# Minibinder variants against the plasmid maintenance system killer protein

The target is the bacterial plasmid maintenance system killer protein.

Target sequence: MEIEFADDDLDKLDHDPSFDAGFGPDIVRGFCKALWALRAAVDQRDLYRGGLRFEKLQGRRGHQHSVRLTKQWRLIIEIVTDNEGTRLRVIEITDYH

Starting binder sequence: LPKSEDLTREELIERVEELYLERESHTGAIGAFKRQIEKSKPGNRNRNILEELVVEGTEGYAAVIAQIAADKAMIEKLSQ

Computed backbone of the complex, before any changes:
Amino acid sequence: MEIEFADDDLDKLDHDPSFDAGFGPDIVRGFCKALWALRAAVDQRDLYRGGLRFEKLQGRRGHQHSVRLTKQWRLIIEIVTDNEGTRLRVIEITDYH
Amino acid sequence: LPKSEDLTREELIERVEELYLERESHTGAIGAFKRQIEKSKPGNRNRNILEELVVEGTEGYAAVIAQIAADKAMIEKLSQ
Repeated sequence: MEIEFADDDLDKLDHDPSFDAGFGPDIVRGFCKALWALRAAVDQRDLYRGGLRFEKLQGRRGHQHSVRLTKQWRLIIEIVTDNEGTRLRVIEITDYH
Repeated sequence: LPKSEDLTREELIERVEELYLERESHTGAIGAFKRQIEKSKPGNRNRNILEELVVEGTEGYAAVIAQIAADKAMIEKLSQ
């Protein structure tokens, strides 16, 4: 699926192997792995079939999904559908509590 | 996933059709990852990640193939 970024640092984290955005190496590895898996997904149904633990968030965040990066860290994603089709918007890397 | 024995014949037929789509999804993803590995720069952090994704996709492909075989065998049994 097509990927866009809400934050320039996440975009740079994706394509610059020397940039870490202040995250530890395990978080950066998990981020890159998640993005490759998201790119390879054919459609929205395919996201749930994978080992990504692609999970819809509850309540007010029901428009967002999470992907596990590490034990404590998650990647937040929005599914955007418009006249141009469906794409994934990478929102943030966040601490899980 | 429900076991083959817990589904009706019609449910099994529908699942086999979905499993063929999953098989093609795994094939496409594995191919894309292998092509990116071939293009990867030496020492790039993405190479090991892509290799891991190929392994995981290959395991997923094998699991789909096994489930198709089980579902088709149950369809055959229920058709007798």

Every outcome here is computed from the interface of a predicted structure, so neither structures nor binding are measured.

## E52K

Binder E52, on helix 2, forms salt bridges with target R29 and K33. Adding E52K to the binder should make binding far weaker. The variant has no reliable placement on the target, probably because lysine puts a positive charge against positive partners. The start remains the running best.

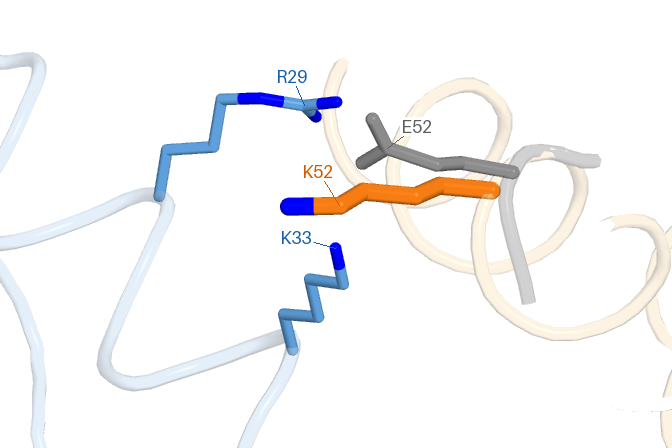
E52K laid onto the earlier pose near target R29 and K33, with the old side chain gray, the new one orange and target residues blue. Throughout, dashed lines are the polar contacts of just the one model drawn; only those that persist from model to model count as bonds in the text.

## R45E

Binder R45, on helix 2, hydrogen-bonds to the target backbone at L13, D16, P17 and F19, and rests against P17 and V28. The predicted binding call for R45E is a large loss. No dependable complex emerges. Glutamate cannot donate hydrogen bonds as arginine does, and its charge likely sits poorly near backbone carbonyls and target D16.

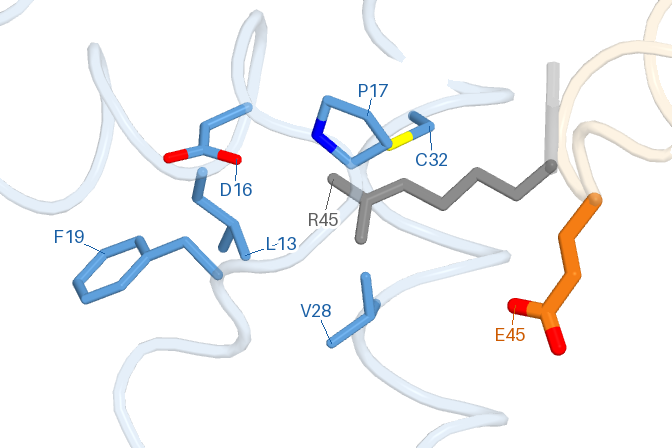
R45E laid onto the earlier pose, with target L13, D16, P17, F19, V28 and C32.

## E52N

This substitution puts a shorter, neutral amide in place of the glutamate bridging target R29 and K33. Compared with the running best, the binder carrying E52N shows a large loss of predicted affinity. Its docking is uncertain. Since neutralizing and reversing the charge both do badly, the position appears to need an acid, and polarity alone seems insufficient.

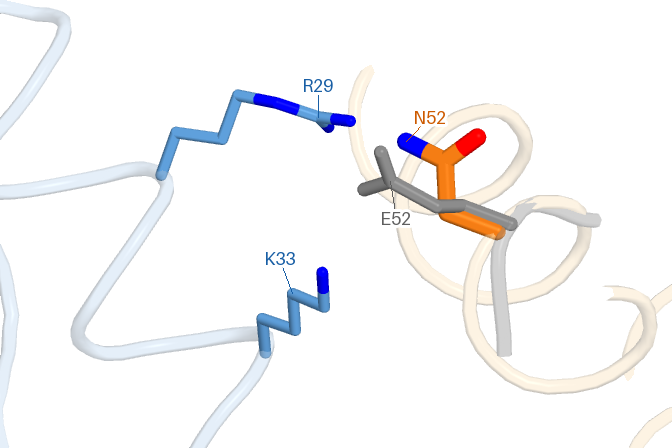
E52N laid onto the earlier pose, with target R29 and K33.

## I49L

Binder I49, on helix 2, lies against target R29 and K33. I49L is predicted to be strongly unfavorable for binding. The variant finds no convincing fit. Leucine matches isoleucine in size but branches differently, so the fit against those long target side chains may depend on exact shape.

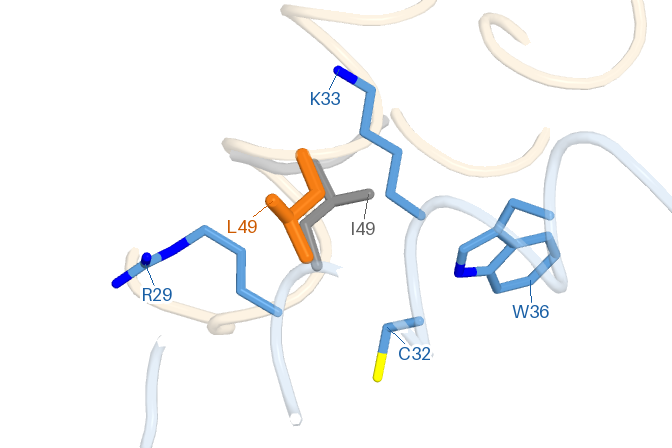
I49L with target R29, C32, K33 and W36.

## L53D

Binder L53, a turn further along helix 2, contacts target K33 and W36. With L53D, modelled binding goes down sharply. The binder has no settled position, likely because a short, charged aspartate cannot replace leucine's nonpolar packing, even with a lysine nearby. The start is still the running best.

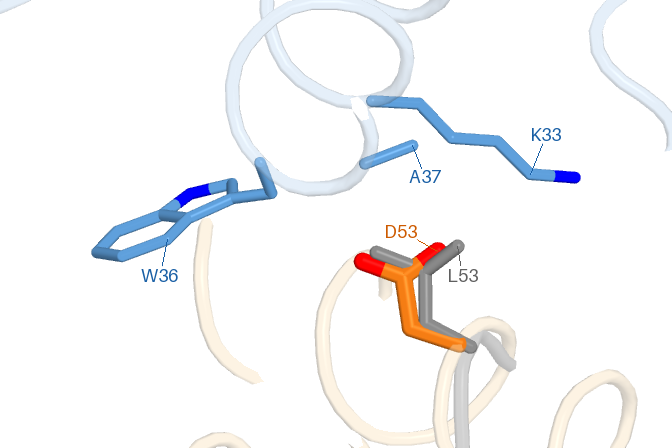
L53D laid onto the earlier pose, with target K33, W36 and A37.

## A29M

Binder A29, on helix 1, just grazes target A40. Adding A29M should make binding tighter, and this variant becomes the running best.

Methionine reaches target A37, A40 and G50, plausibly filling space that alanine leaves over these small residues. Elsewhere, binder L21, H26 and A32 gain contact with target R49, G50 and A40, respectively, while binder R45 loses its hydrogen bond to target L13.

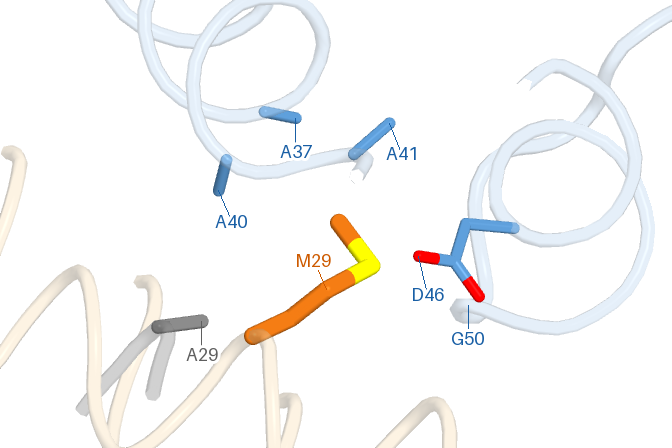
A29M with target A37, A40, A41, D46 and G50.

## H26T

In the running best, binder H26 on helix 1 hydrogen-bonds to the backbone of target R49 and sits against G50. The computed call for H26T is a large loss of binding. No trustworthy arrangement results. Threonine may be too short to reach that loop, and its beta branch is less suited to a helix.

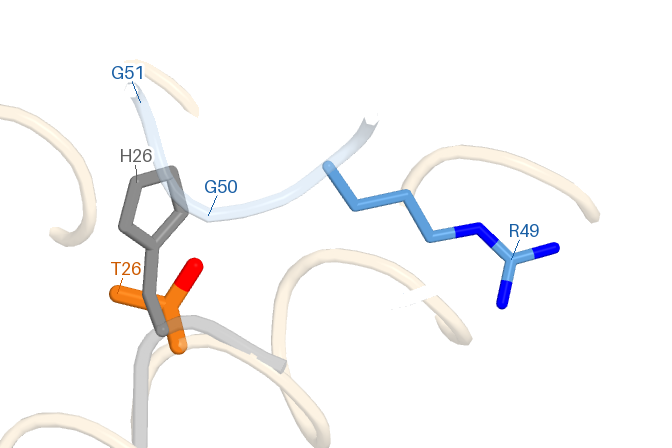
H26T laid onto the earlier pose, with target R49, G50 and G51.

## R45G

R45G removes a binder side chain that, in the running best, leans on target P17. Against that design, the variant shows a large drop in predicted affinity. The binder docks differently, with G45 only brushing target P17 and S18. Having no side chain here may loosen helix 2, though the changed pose makes the cause hard to isolate.

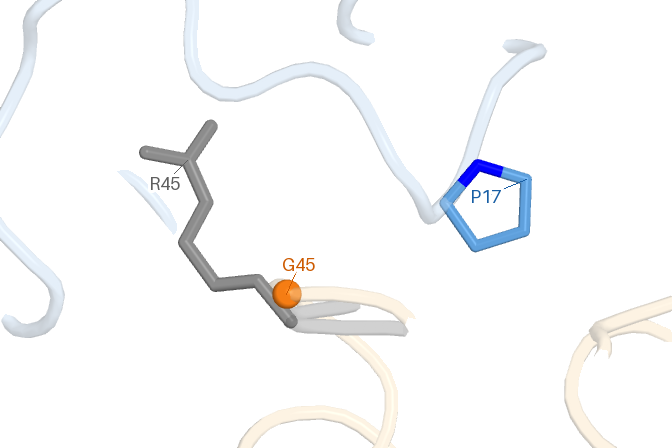
R45G with target P17, the old binder laid onto the new pose.

## G57Y

Binder G57, on helix 2, has no consistent contact with the target. G57Y is predicted to be favorable for binding, and it joins A29M in the running best.

The tyrosine lies against target G50. Binder M29 also picks up target A41 and D46, while binder L21 and H26 lose their packing against target R49 and G50. The ring probably helps by covering loop backbone that a glycine leaves accessible, and replacing the binder's own glycine may steady the helix.

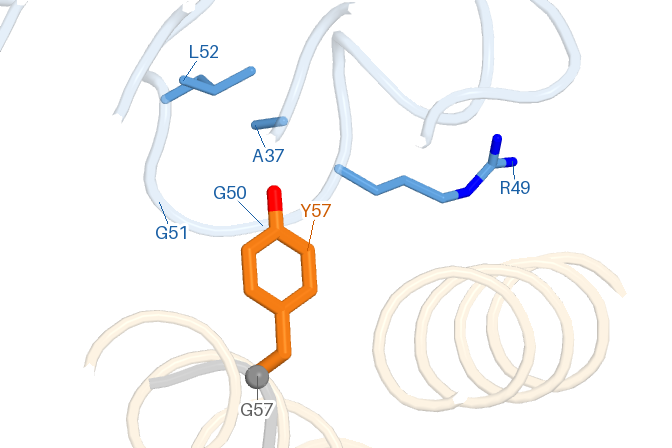
G57Y with target A37, R49, G50, G51 and L52.

## L21Q

Binder L21, on helix 1, now makes only glancing contact with target R49. With L21Q, predicted binding stays about where it is, so leucine remains. Glutamine hydrogen-bonds to R49, but that bond may merely repay the cost of taking both groups away from water.

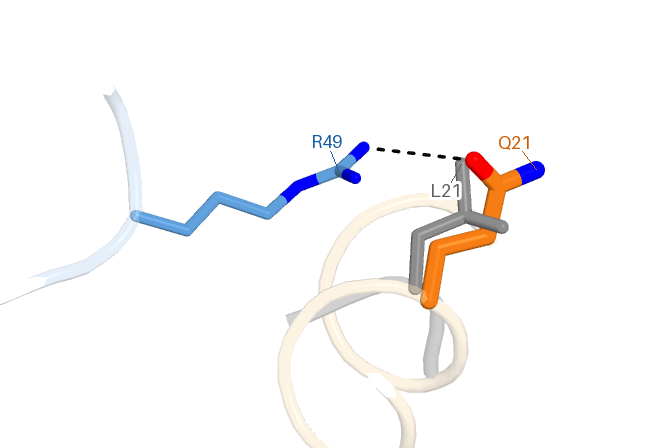
L21Q with target R49.

## F33E

Binder F33, on helix 1, covers target A37 and A40. Adding F33E is expected to make binding much weaker. The variant cannot be placed with any certainty. Alanine methyl groups suit an aromatic ring but offer nothing to a carboxylate, so lost packing and buried charge are likely causes.

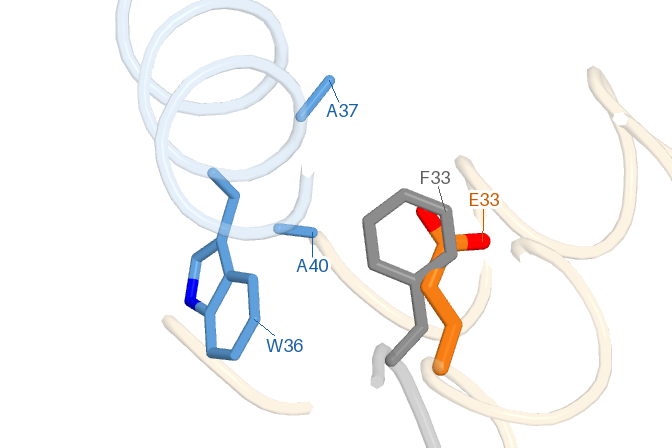
F33E with target W36, A37 and A40.

## L50I

Binder L50, on helix 2, rests against target W36. The predicted binding call for L50I is a loss. Isoleucine still touches W36, so the contacts alone do not explain it. Branching closer to the backbone might fit the ring or the helix less well.

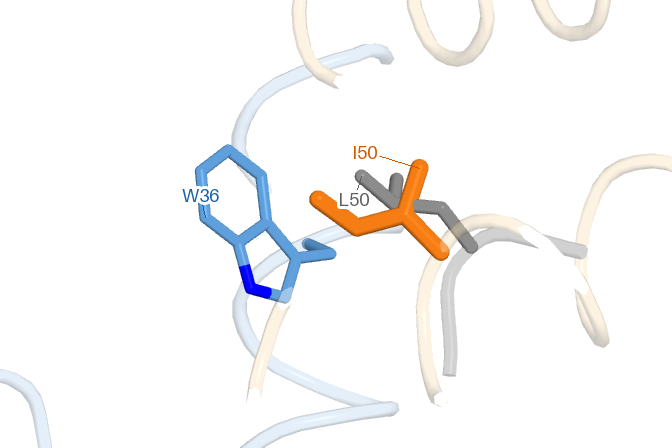
L50I with target W36.

## M29Y

Binder M29 spans target A37, A40, A41 and D46. Relative to the running best, the binder carrying M29Y shows essentially no change in computed affinity, and methionine stays.

Tyrosine keeps those partners and hydrogen-bonds to the D46 backbone. Binder L21 gains packing with target R49, binder F33 with target W36, and binder Y57 bonds to the backbone of target G51, but binder N46 loses its hydrogen bond to target W36. These shifts may cancel, with either large side chain covering the patch adequately.

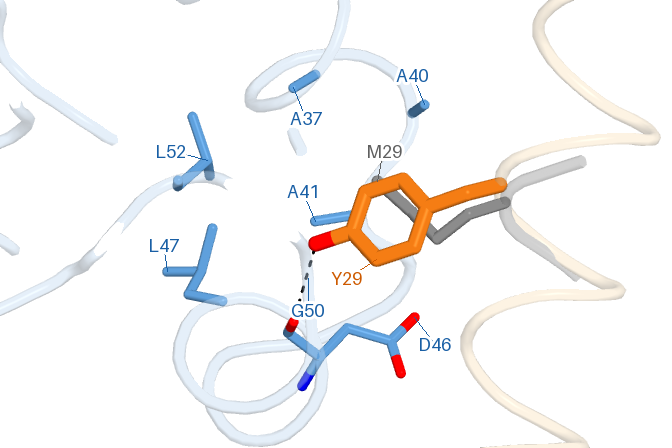
M29Y with target A37, A40, A41, D46, L47, G50 and L52.

## N46H

Binder N46, on helix 2, both touches and hydrogen-bonds to target W36. N46H is modelled as roughly neutral for binding and is not carried forward. Histidine preserves both interactions, adding contact with target C32 and a hydrogen bond to the backbone of target D14. The shared hold on W36 may matter more than the additions.

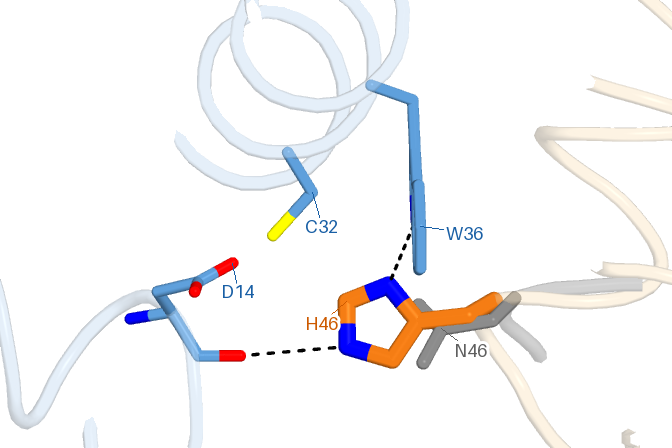
N46H with target D14, C32 and W36.

## N48E

Binder N48, on helix 2, lightly touches target R29. With N48E, expected binding holds about level, and asparagine is retained. Glutamate also only skims R29, suggesting that an opposite charge adds little unless it is positioned to pair.

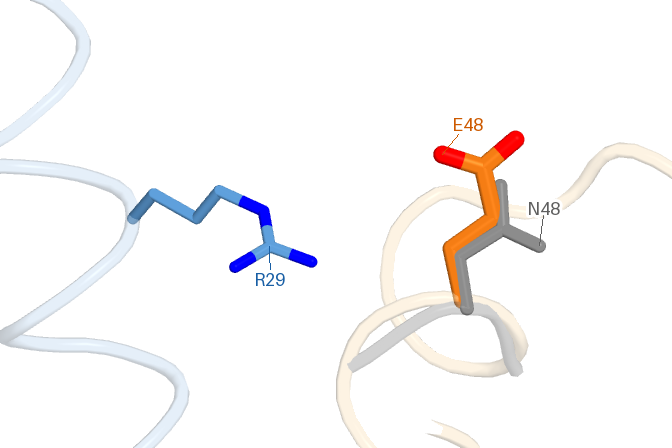
N48E with target R29.

## E22S

Binder E22, on helix 1, lies alongside target R49. Adding E22S should tighten binding, and the substitution enters the running best. Serine contacts the same arginine, so the contacts leave the gain unexplained. The glutamate forms no salt bridge there, and a small neutral residue may simply be easier to accommodate.

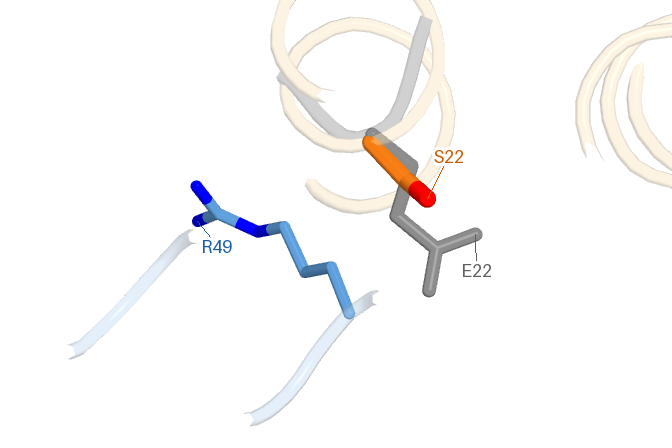
E22S with target R49.

## R45V

Binder R45 still rests on target P17. The computed binding call for R45V is no appreciable change, so arginine stays. Valine makes no lasting target contact, which suggests that arginine's contact is dispensable in this background. The glutamate and glycine results, obtained in earlier backgrounds, may therefore reflect unwelcome charge and flexibility more than the loss of arginine.

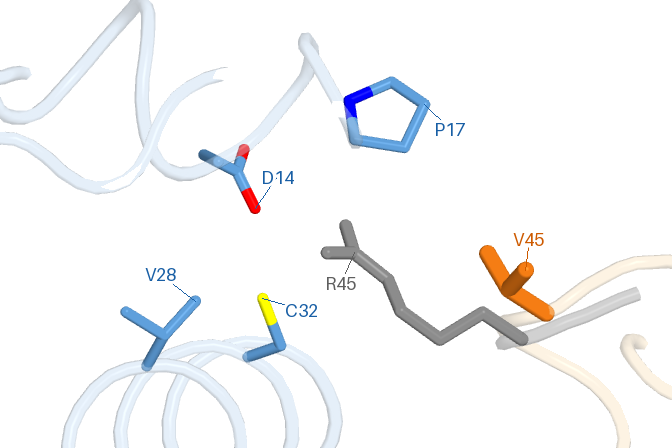
R45V with target D14, P17, V28 and C32.

## The design with E22S, A29M and G57Y

The best design overall carries these three substitutions and is predicted to bind far better than the start.

Final binder sequence: LPKSEDLTREELIERVEELYLSRESHTGMIGAFKRQIEKSKPGNRNRNILEELVVEYTEGYAAVIAQIAADKAMIEKLSQ

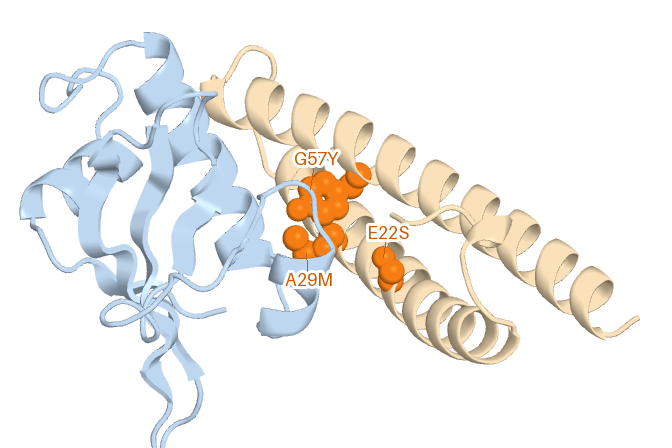
The final complex, with the target pale blue, the binder pale orange and the side chains from E22S, A29M and G57Y as orange spheres.

## What this target wants from a binder

The predictions favor nonpolar coverage of the target's helical surface from R29 to A40. Binder I49 and L53 lie along target K33, binder L50 meets target W36, and binder F33 covers target A37 and A40. A large side chain at binder position 29, methionine or tyrosine, extends that coverage, and tyrosine at 57 reaches the target's G50 loop.

They also favor an acid at binder position 52, paired with target R29 and K33. Binder E56 and E18 form further salt bridges to target K33 and R49, respectively, though no variant tests them. Beside target R49, serine is preferred to glutamate at binder position 22, and histidine to threonine at 26.

The models argue against acids at binder positions 33, 45 and 53, glycine at 45, and swapping leucine and isoleucine at 49 or 50. They tolerate Q21, V45, H46 and E48, but an extra hydrogen bond or a nearby opposite charge does not by itself raise predicted affinity.